Engineer: The target is a response regulatory domain-containing protein from a Marinimicrobia bacterium: MSNIYLYTNDVELGTKLTDRLLQLDHSTKFLDSLAALADENSLVVVDLDDSEATPDTIKALKLKYPDLRLIGFMTQIQKQLRDDYRRSGCEMVYLRSALIKNPDSILLEDDRK

The starting nanobody, numbered sequentially along its chain, is: EVQLVESGGGLVQAGGSLRLSCAASGSISSSSILGWYRQAPGKQRVVVASIIYGEKPLYSNSVKGRFTISRDNAKNTVYLQMNSLKPEDTAVYYCWLKLRGRKSYWGQGTQVTVSS

Predicted structure:
Amino acid sequence: MSNIYLYTNDVELGTKLTDRLLQLDHSTKFLDSLAALADENSLVVVDLDDSEATPDTIKALKLKYPDLRLIGFMTQIQKQLRDDYRRSGCEMVYLRSALIKNPDSILLEDDRK
Amino acid sequence: EVQLVESGGGLVQAGGSLRLSCAASGSISSSSILGWYRQAPGKQRVVVASIIYGEKPLYSNSVKGRFTISRDNAKNTVYLQMNSLKPEDTAVYYCWLKLRGRKSYWGQGTQVTVSS
Repeated sequence: MSNIYLYTNDVELGTKLTDRLLQLDHSTKFLDSLAALADENSLVVVDLDDSEATPDTIKALKLKYPDLRLIGFMTQIQKQLRDDYRRSGCEMVYLRSALIKNPDSILLEDDRK
Repeated sequence: EVQLVESGGGLVQAGGSLRLSCAASGSISSSSILGWYRQAPGKQRVVVASIIYGEKPLYSNSVKGRFTISRDNAKNTVYLQMNSLKPEDTAVYYCWLKLRGRKSYWGQGTQVTVSS
């Protein structure tokens, strides 16, 4: 089981996702910045509404850590931006409200290892 | 079984301050998440502030810069300092804890009313 890192300042998603992952006995940690990541075999959940998240930032992180798994979320799905993030290295982009409703969605991606 | 008792609510004019306290019947040092939720009339209960893993405070955008969550492990108490209160902050405020072993606990709630 890979470590799961959260990059978000969203209190509702951060609280609910962490609560659910603790219920499932998964290890989670917060990142204060994407540049602080040092665990190349982790799953990172990225708040794509954050001003420091861009398709270029995601691409650079994936180039640095090719085995890194990246999942993003947005408050509103903007099709072109979502597609840009997926091309840059996010394997999934969730609607924020859907992820809050079903936080287990990120575990379906982790089960493929 | 942990019991949580909130206090410090009340009626305050806009621009005023209140400090909410949540006394726990057991140690909070083993908690994984400490939080304050609020429920306005006719609305869903939503988190406004939390401390995750005892170290990372997060705030909703509506309270960021005005509210401060803190804890005192020696007193087994969680606080919410609320400054620059607005009528929109009127709600019942609930303390919430997530302890090791995945159990969560809710307080009974304390009313905060902010008059214009």

Analyst: All structures and outcomes here come from computation, with nothing measured by experiment.

Engineer: What do the nanobody swaps Y53W, K56R and R102Y do to binding?

Analyst: They are predicted to impair it, and the mutant has no reliable pose. In the starting CDR2, Y53 packs against target T18, L22 and T28 and hydrogen-bonds to T28, while K56 forms a salt bridge with target D32. Larger side chains may fit poorly there, but no single swap can be blamed.

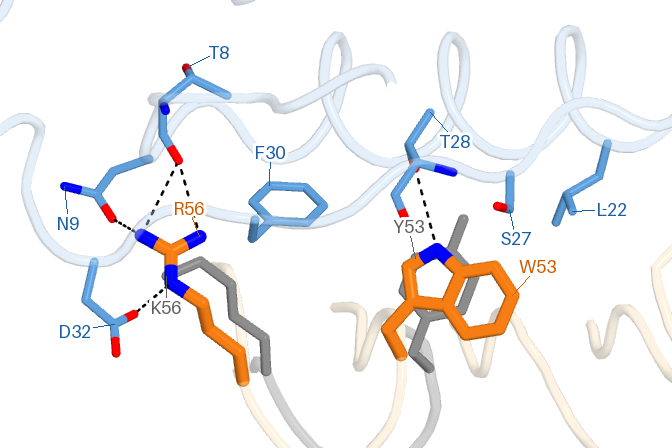
Y53W and K56R near target L22, T28, F30 and D32, with old side chains gray, new ones orange and target residues blue. These views use one predicted model apiece and draw its polar contacts as dashes; the description keeps to bonds found in a majority of the models.

Engineer: I can only fund mutants that improve binding. Does L58I with R102P and S104P qualify?

Analyst: It doesn't; predicted binding drops sharply, with no dependable placement. The original L58 rests on target N9, V11 and F30, whereas R102 and S104 only graze the target. Isoleucine's different branching could spoil that fit, or the prolines could distort CDR3.

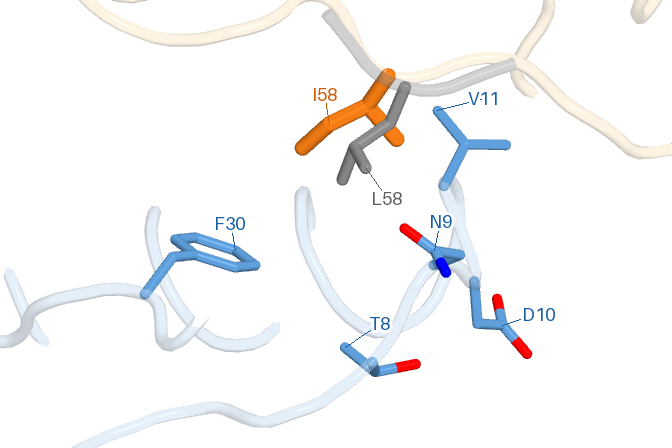
L58I in the starting pose, near target N9, V11 and F30.

Engineer: Is a mutant with S31A, I52F and G101Q likely to gain or lose affinity?

Analyst: It is predicted to gain, and becomes the current lead. In CDR2, F52 keeps isoleucine's contacts with target G14, T18 and F30 and adds T15. The ring plausibly fills the room left by glycine between helix and strand, though the swaps aren't tested separately. Binder A31 makes no lasting contact, Q101 brushes target L22 and D25, and Y53 loses its contact with L22.

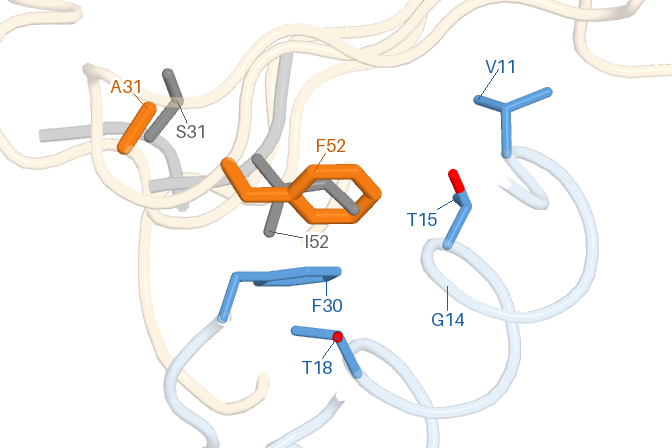
I52F and S31A, with target G14, T15, T18 and F30.

Engineer: Compared with the current lead, do F52Y, K98Y and Q101H improve binding?

Analyst: No, predicted binding declines steeply, and the nanobody lands elsewhere. Y52 now meets target K59 and L63, Y98 meets K62 and G89, and H101 meets R86. These contacts replace F52's packing and the salt bridge from binder K98 to target D19, apparently a poor trade.

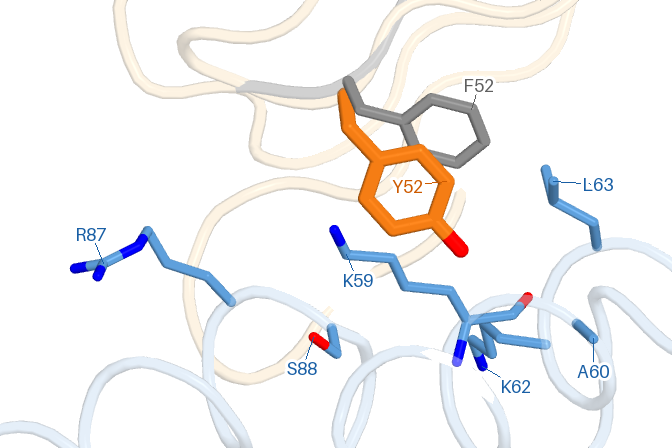
F52Y with the old binder laid onto the new pose, near target K59, K62 and L63.

Engineer: How do S50T, F52Y and L58M affect binding?

Analyst: They greatly weaken it in the prediction, leaving no credible pose. In the lead, S50 hydrogen-bonds to target T15, while F52 and L58 both lean on target F30. An added methyl at 50, a hydroxyl at 52 or a longer chain at 58 could each disturb this cluster.

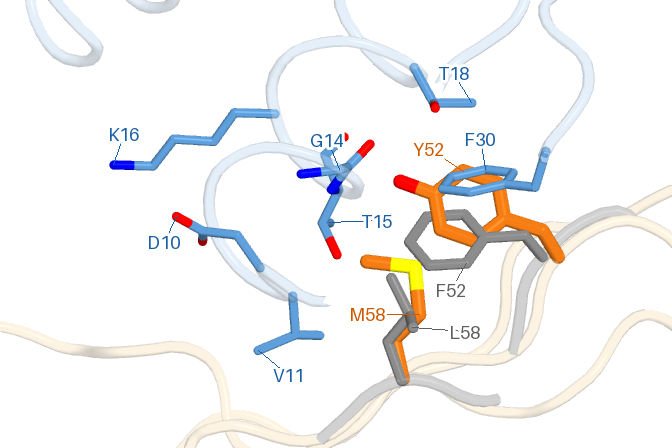
F52Y and L58M in the lead's pose, near target V11, G14, T15 and F30.

Engineer: Does S32R with F52Y and R102Y earn a place in the budget?

Analyst: It doesn't; modelled binding falls a long way, and the placement is uncertain. The lead's S32 and R102 make only glancing contacts. Every mutant with F52Y so far fares badly, suggesting that its hydroxyl is hard to bury, although it never comes alone.

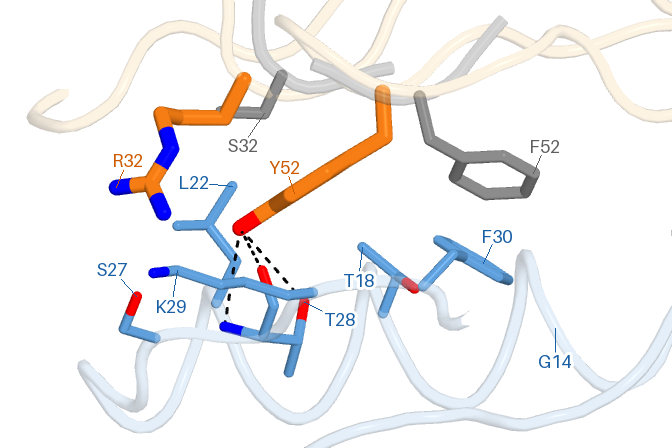
F52Y and S32R, with target G14, T18, L22 and F30.

Engineer: Should Y53K alone raise or lower affinity?

Analyst: It is expected to lower it greatly, with no trustworthy pose. The current lead's Y53 has no stable contact, so lost contacts don't explain this. Perhaps a charge is unwelcome near target L22 and F30.

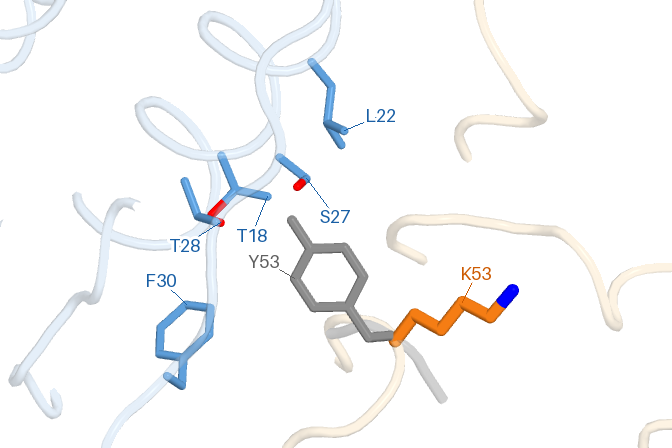
Y53K in the lead's pose, near target T18, L22, T28 and F30.

Engineer: Does the mutant with I33N, F52V and L58S bind better than the current lead?

Analyst: No, it is predicted to bind far worse, and no clear pose emerges. I33 in CDR1 normally lies against T18, D19 and L22 on the target helix. Making it and L58 polar while shrinking F52 probably removes much of the hydrophobic packing.

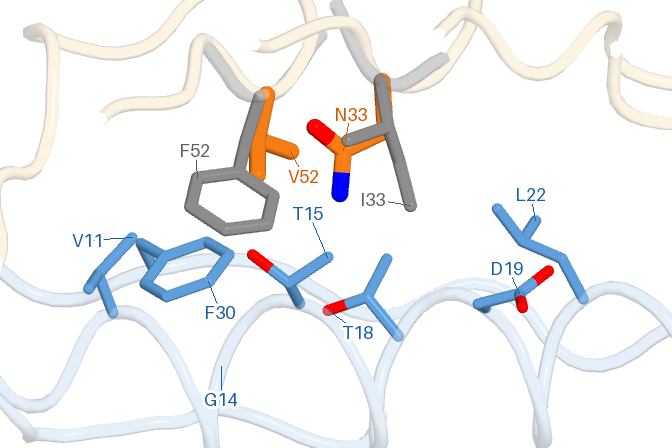
F52V and I33N in the lead's pose, near target T18, D19, L22 and F30.

Engineer: What does K98R do on its own?

Analyst: It severely impairs predicted binding, and the pose becomes unreliable. From CDR3, K98 packs on target D19 and L22 and forms a salt bridge with D19. Arginine keeps the charge, so lysine's length and compact tip seem to matter too.

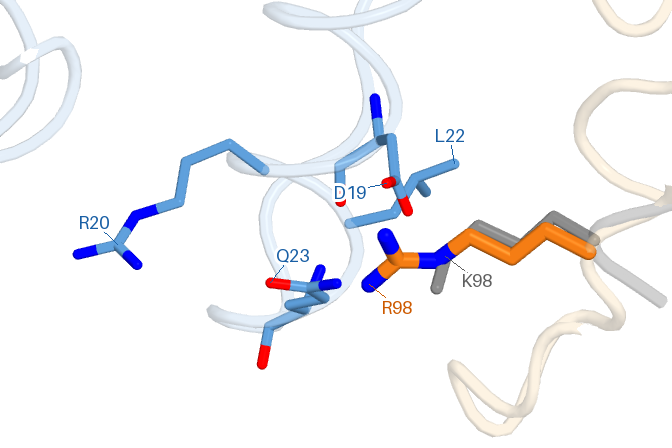
K98R in the lead's pose, near target D19, L22 and Q23.

Engineer: Is K98F with Q101G and R102G worth funding?

Analyst: It isn't; computed binding goes far down, without a convincing pose. Phenylalanine cannot replace the salt bridge to target D19. The glycines also remove side chains that brush target L22, Q23 and D25, and may loosen CDR3.

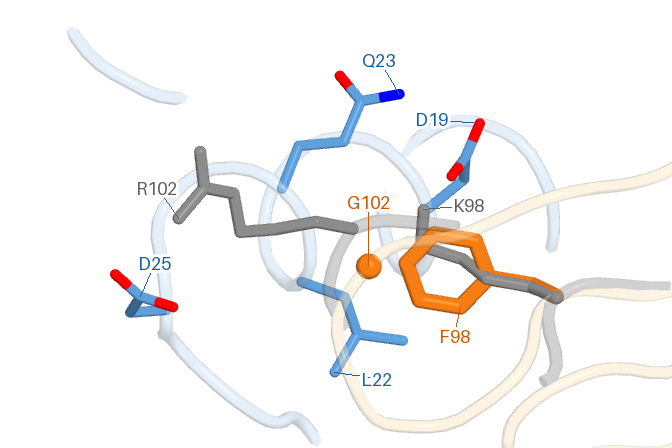
K98F and R102G in the lead's pose, near target D19, L22, Q23 and D25.

Engineer: Is Y53Q likely to gain or lose affinity?

Analyst: It is predicted to lose a great deal, and finds no well-defined placement. Again the contacts offer no explanation. Glutamine is neutral, so charge alone is unlikely to account for the lysine result; losing the ring may matter in both.

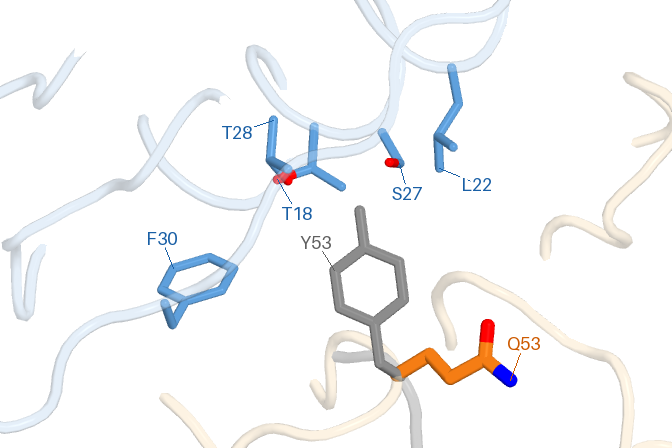
Y53Q in the lead's pose, near target T18, L22, T28 and F30.

Engineer: Do S32T, I33P and W96F improve on the current lead?

Analyst: No, predicted binding declines heavily, and the pose is in doubt. The lead's I33 and W96 both press on target D19, while S32 skims L22. Proline may reshape CDR1, and phenylalanine offers less surface than tryptophan, but their effects can't be separated.

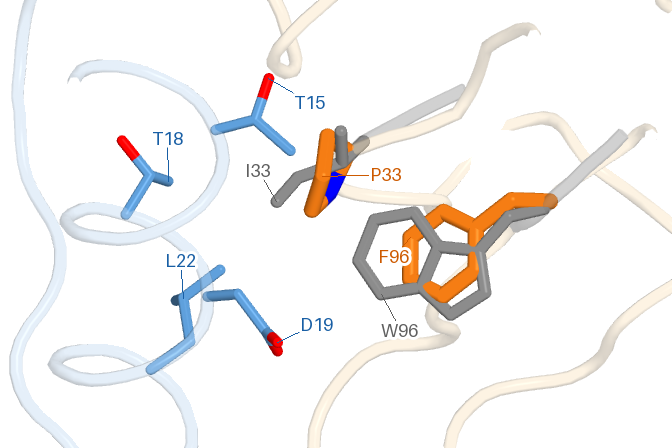
I33P and W96F in the lead's pose, near target T15, T18, D19 and L22.

Engineer: What effect does P57T have on binding?

Analyst: It greatly enhances predicted binding, and this mutant becomes the current lead. Neither residue makes steady contact with the target, so any explanation is indirect. Removing proline's backbone constraint may let the neighbouring K56 and L58 settle better.

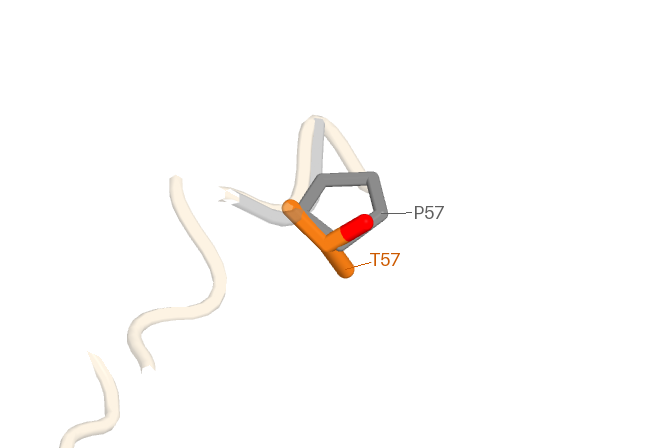
P57T, with no target residue close enough to be drawn.

Engineer: Would L34M with Y53F and R100S qualify for the budget?

Analyst: It qualifies; predicted binding goes up, making it the current lead. Where Y53 had no stable contact, F53 packs against target T18, L22, T28 and F30. Dropping the hydroxyl may let the ring settle into this largely nonpolar patch. Binder positions 34 and 100 make no lasting contact before or after, but could contribute indirectly. Meanwhile I33 stops packing on target L22, and R102 on L22 and Q23.

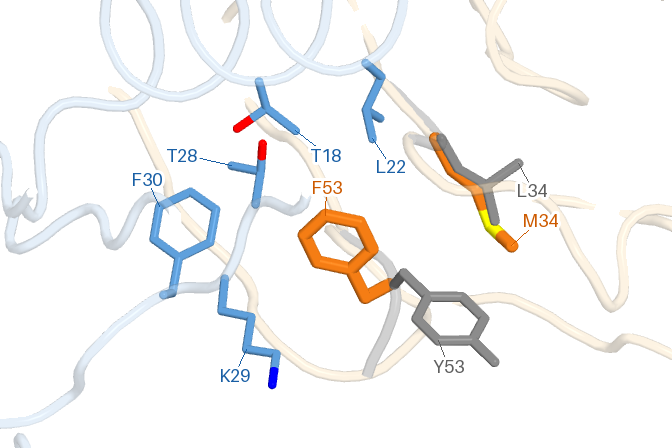
Y53F and L34M, with target T18, L22, T28 and F30.

Engineer: Which way should affinity move with F53I, L58M and R102L?

Analyst: It is expected to fall. I53 keeps none of the ring's steady contacts, and L102 loses the salt bridge that R102 makes with target D25 in the current lead. M58 retains leucine's partners and adds target T8, which apparently doesn't compensate.

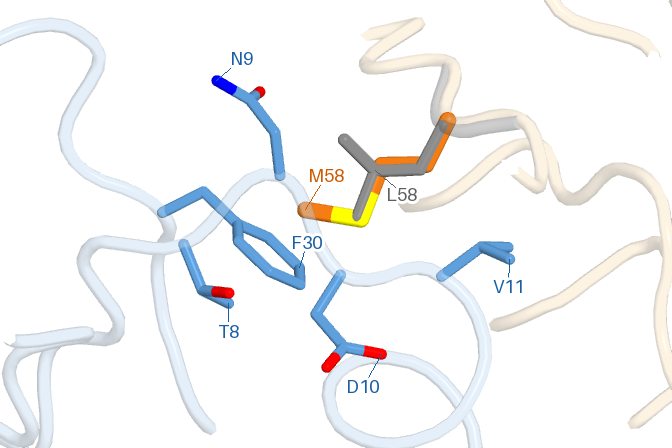
L58M near target T8, N9, V11 and F30.

Engineer: Against the current lead, is binding improved by S32N, I33V and S50V?

Analyst: No, it is predicted to be much weaker, with no settled pose. Valine at 50 cannot make serine's hydrogen bond to target T15, and at 33 it has less reach toward T18 and D19. Either could matter, as could replacing S32, which only grazes target L22.

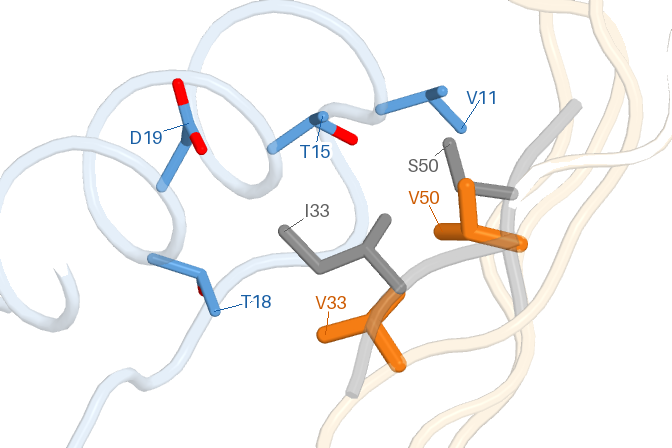
I33V and S50V near target T15, T18 and D19.

Engineer: What does L58Y do to binding?

Analyst: It sharply impairs binding in the model, and no reliable pose remains. Leucine fits against target N9, V11 and F30, and the larger, rigid, polar-tipped tyrosine probably crowds that spot.

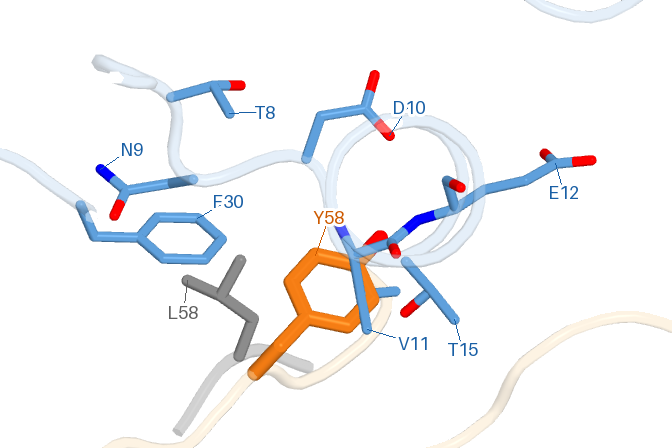
L58Y in the lead's pose, near target N9, V11 and F30.

Engineer: Which design is best overall?

Analyst: The one carrying S31A, L34M, I52F, Y53F, P57T, R100S and G101Q. It is predicted to bind far better than the start, with a confidently modelled interface: EVQLVESGGGLVQAGGSLRLSCAASGSISSASIMGWYRQAPGKQRVVVASIFFGEKTLYSNSVKGRFTISRDNAKNTVYLQMNSLKPEDTAVYYCWLKLSQRKSYWGQGTQVTVSS

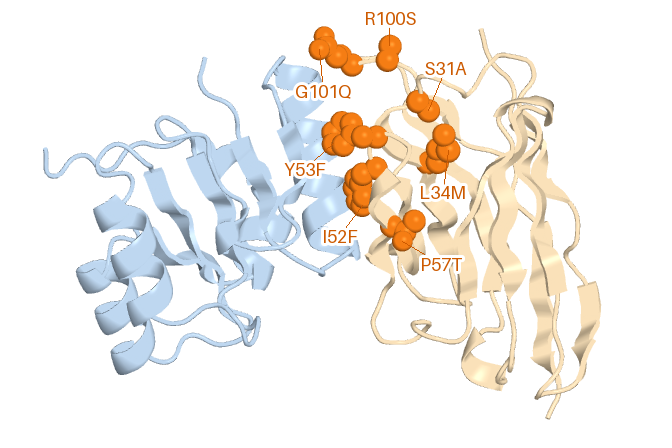
The final complex, with the target pale blue, the binder pale orange and side chains that differ from the start as orange spheres.

Engineer: What does this target want from a binder?

Analyst: The predictions favor hydrophobic cover for its helix from V11 to L22 and the adjacent strand at T28 and F30. On the binder, that means phenylalanines at 52 and 53, leucine at 58, isoleucine at 33 and tryptophan at 96, with framework V47 against target V11 and E12. A small hydroxyl side chain at binder position 50 hydrogen-bonds to target T15. Positive charges meet the target's aspartates, with binder K98 on D19, K56 on D32 and R102 on D25. Threonine is favored over proline at 57, despite making no steady contact.

Single swaps argue against lysine or glutamine at 53, arginine at 98 and tyrosine at 58. Combined swaps also suggest, less firmly, avoiding tyrosine at 52, smaller or polar replacements in the hydrophobic cluster, loss of the hydroxyl at 50 and new prolines in the binding loops.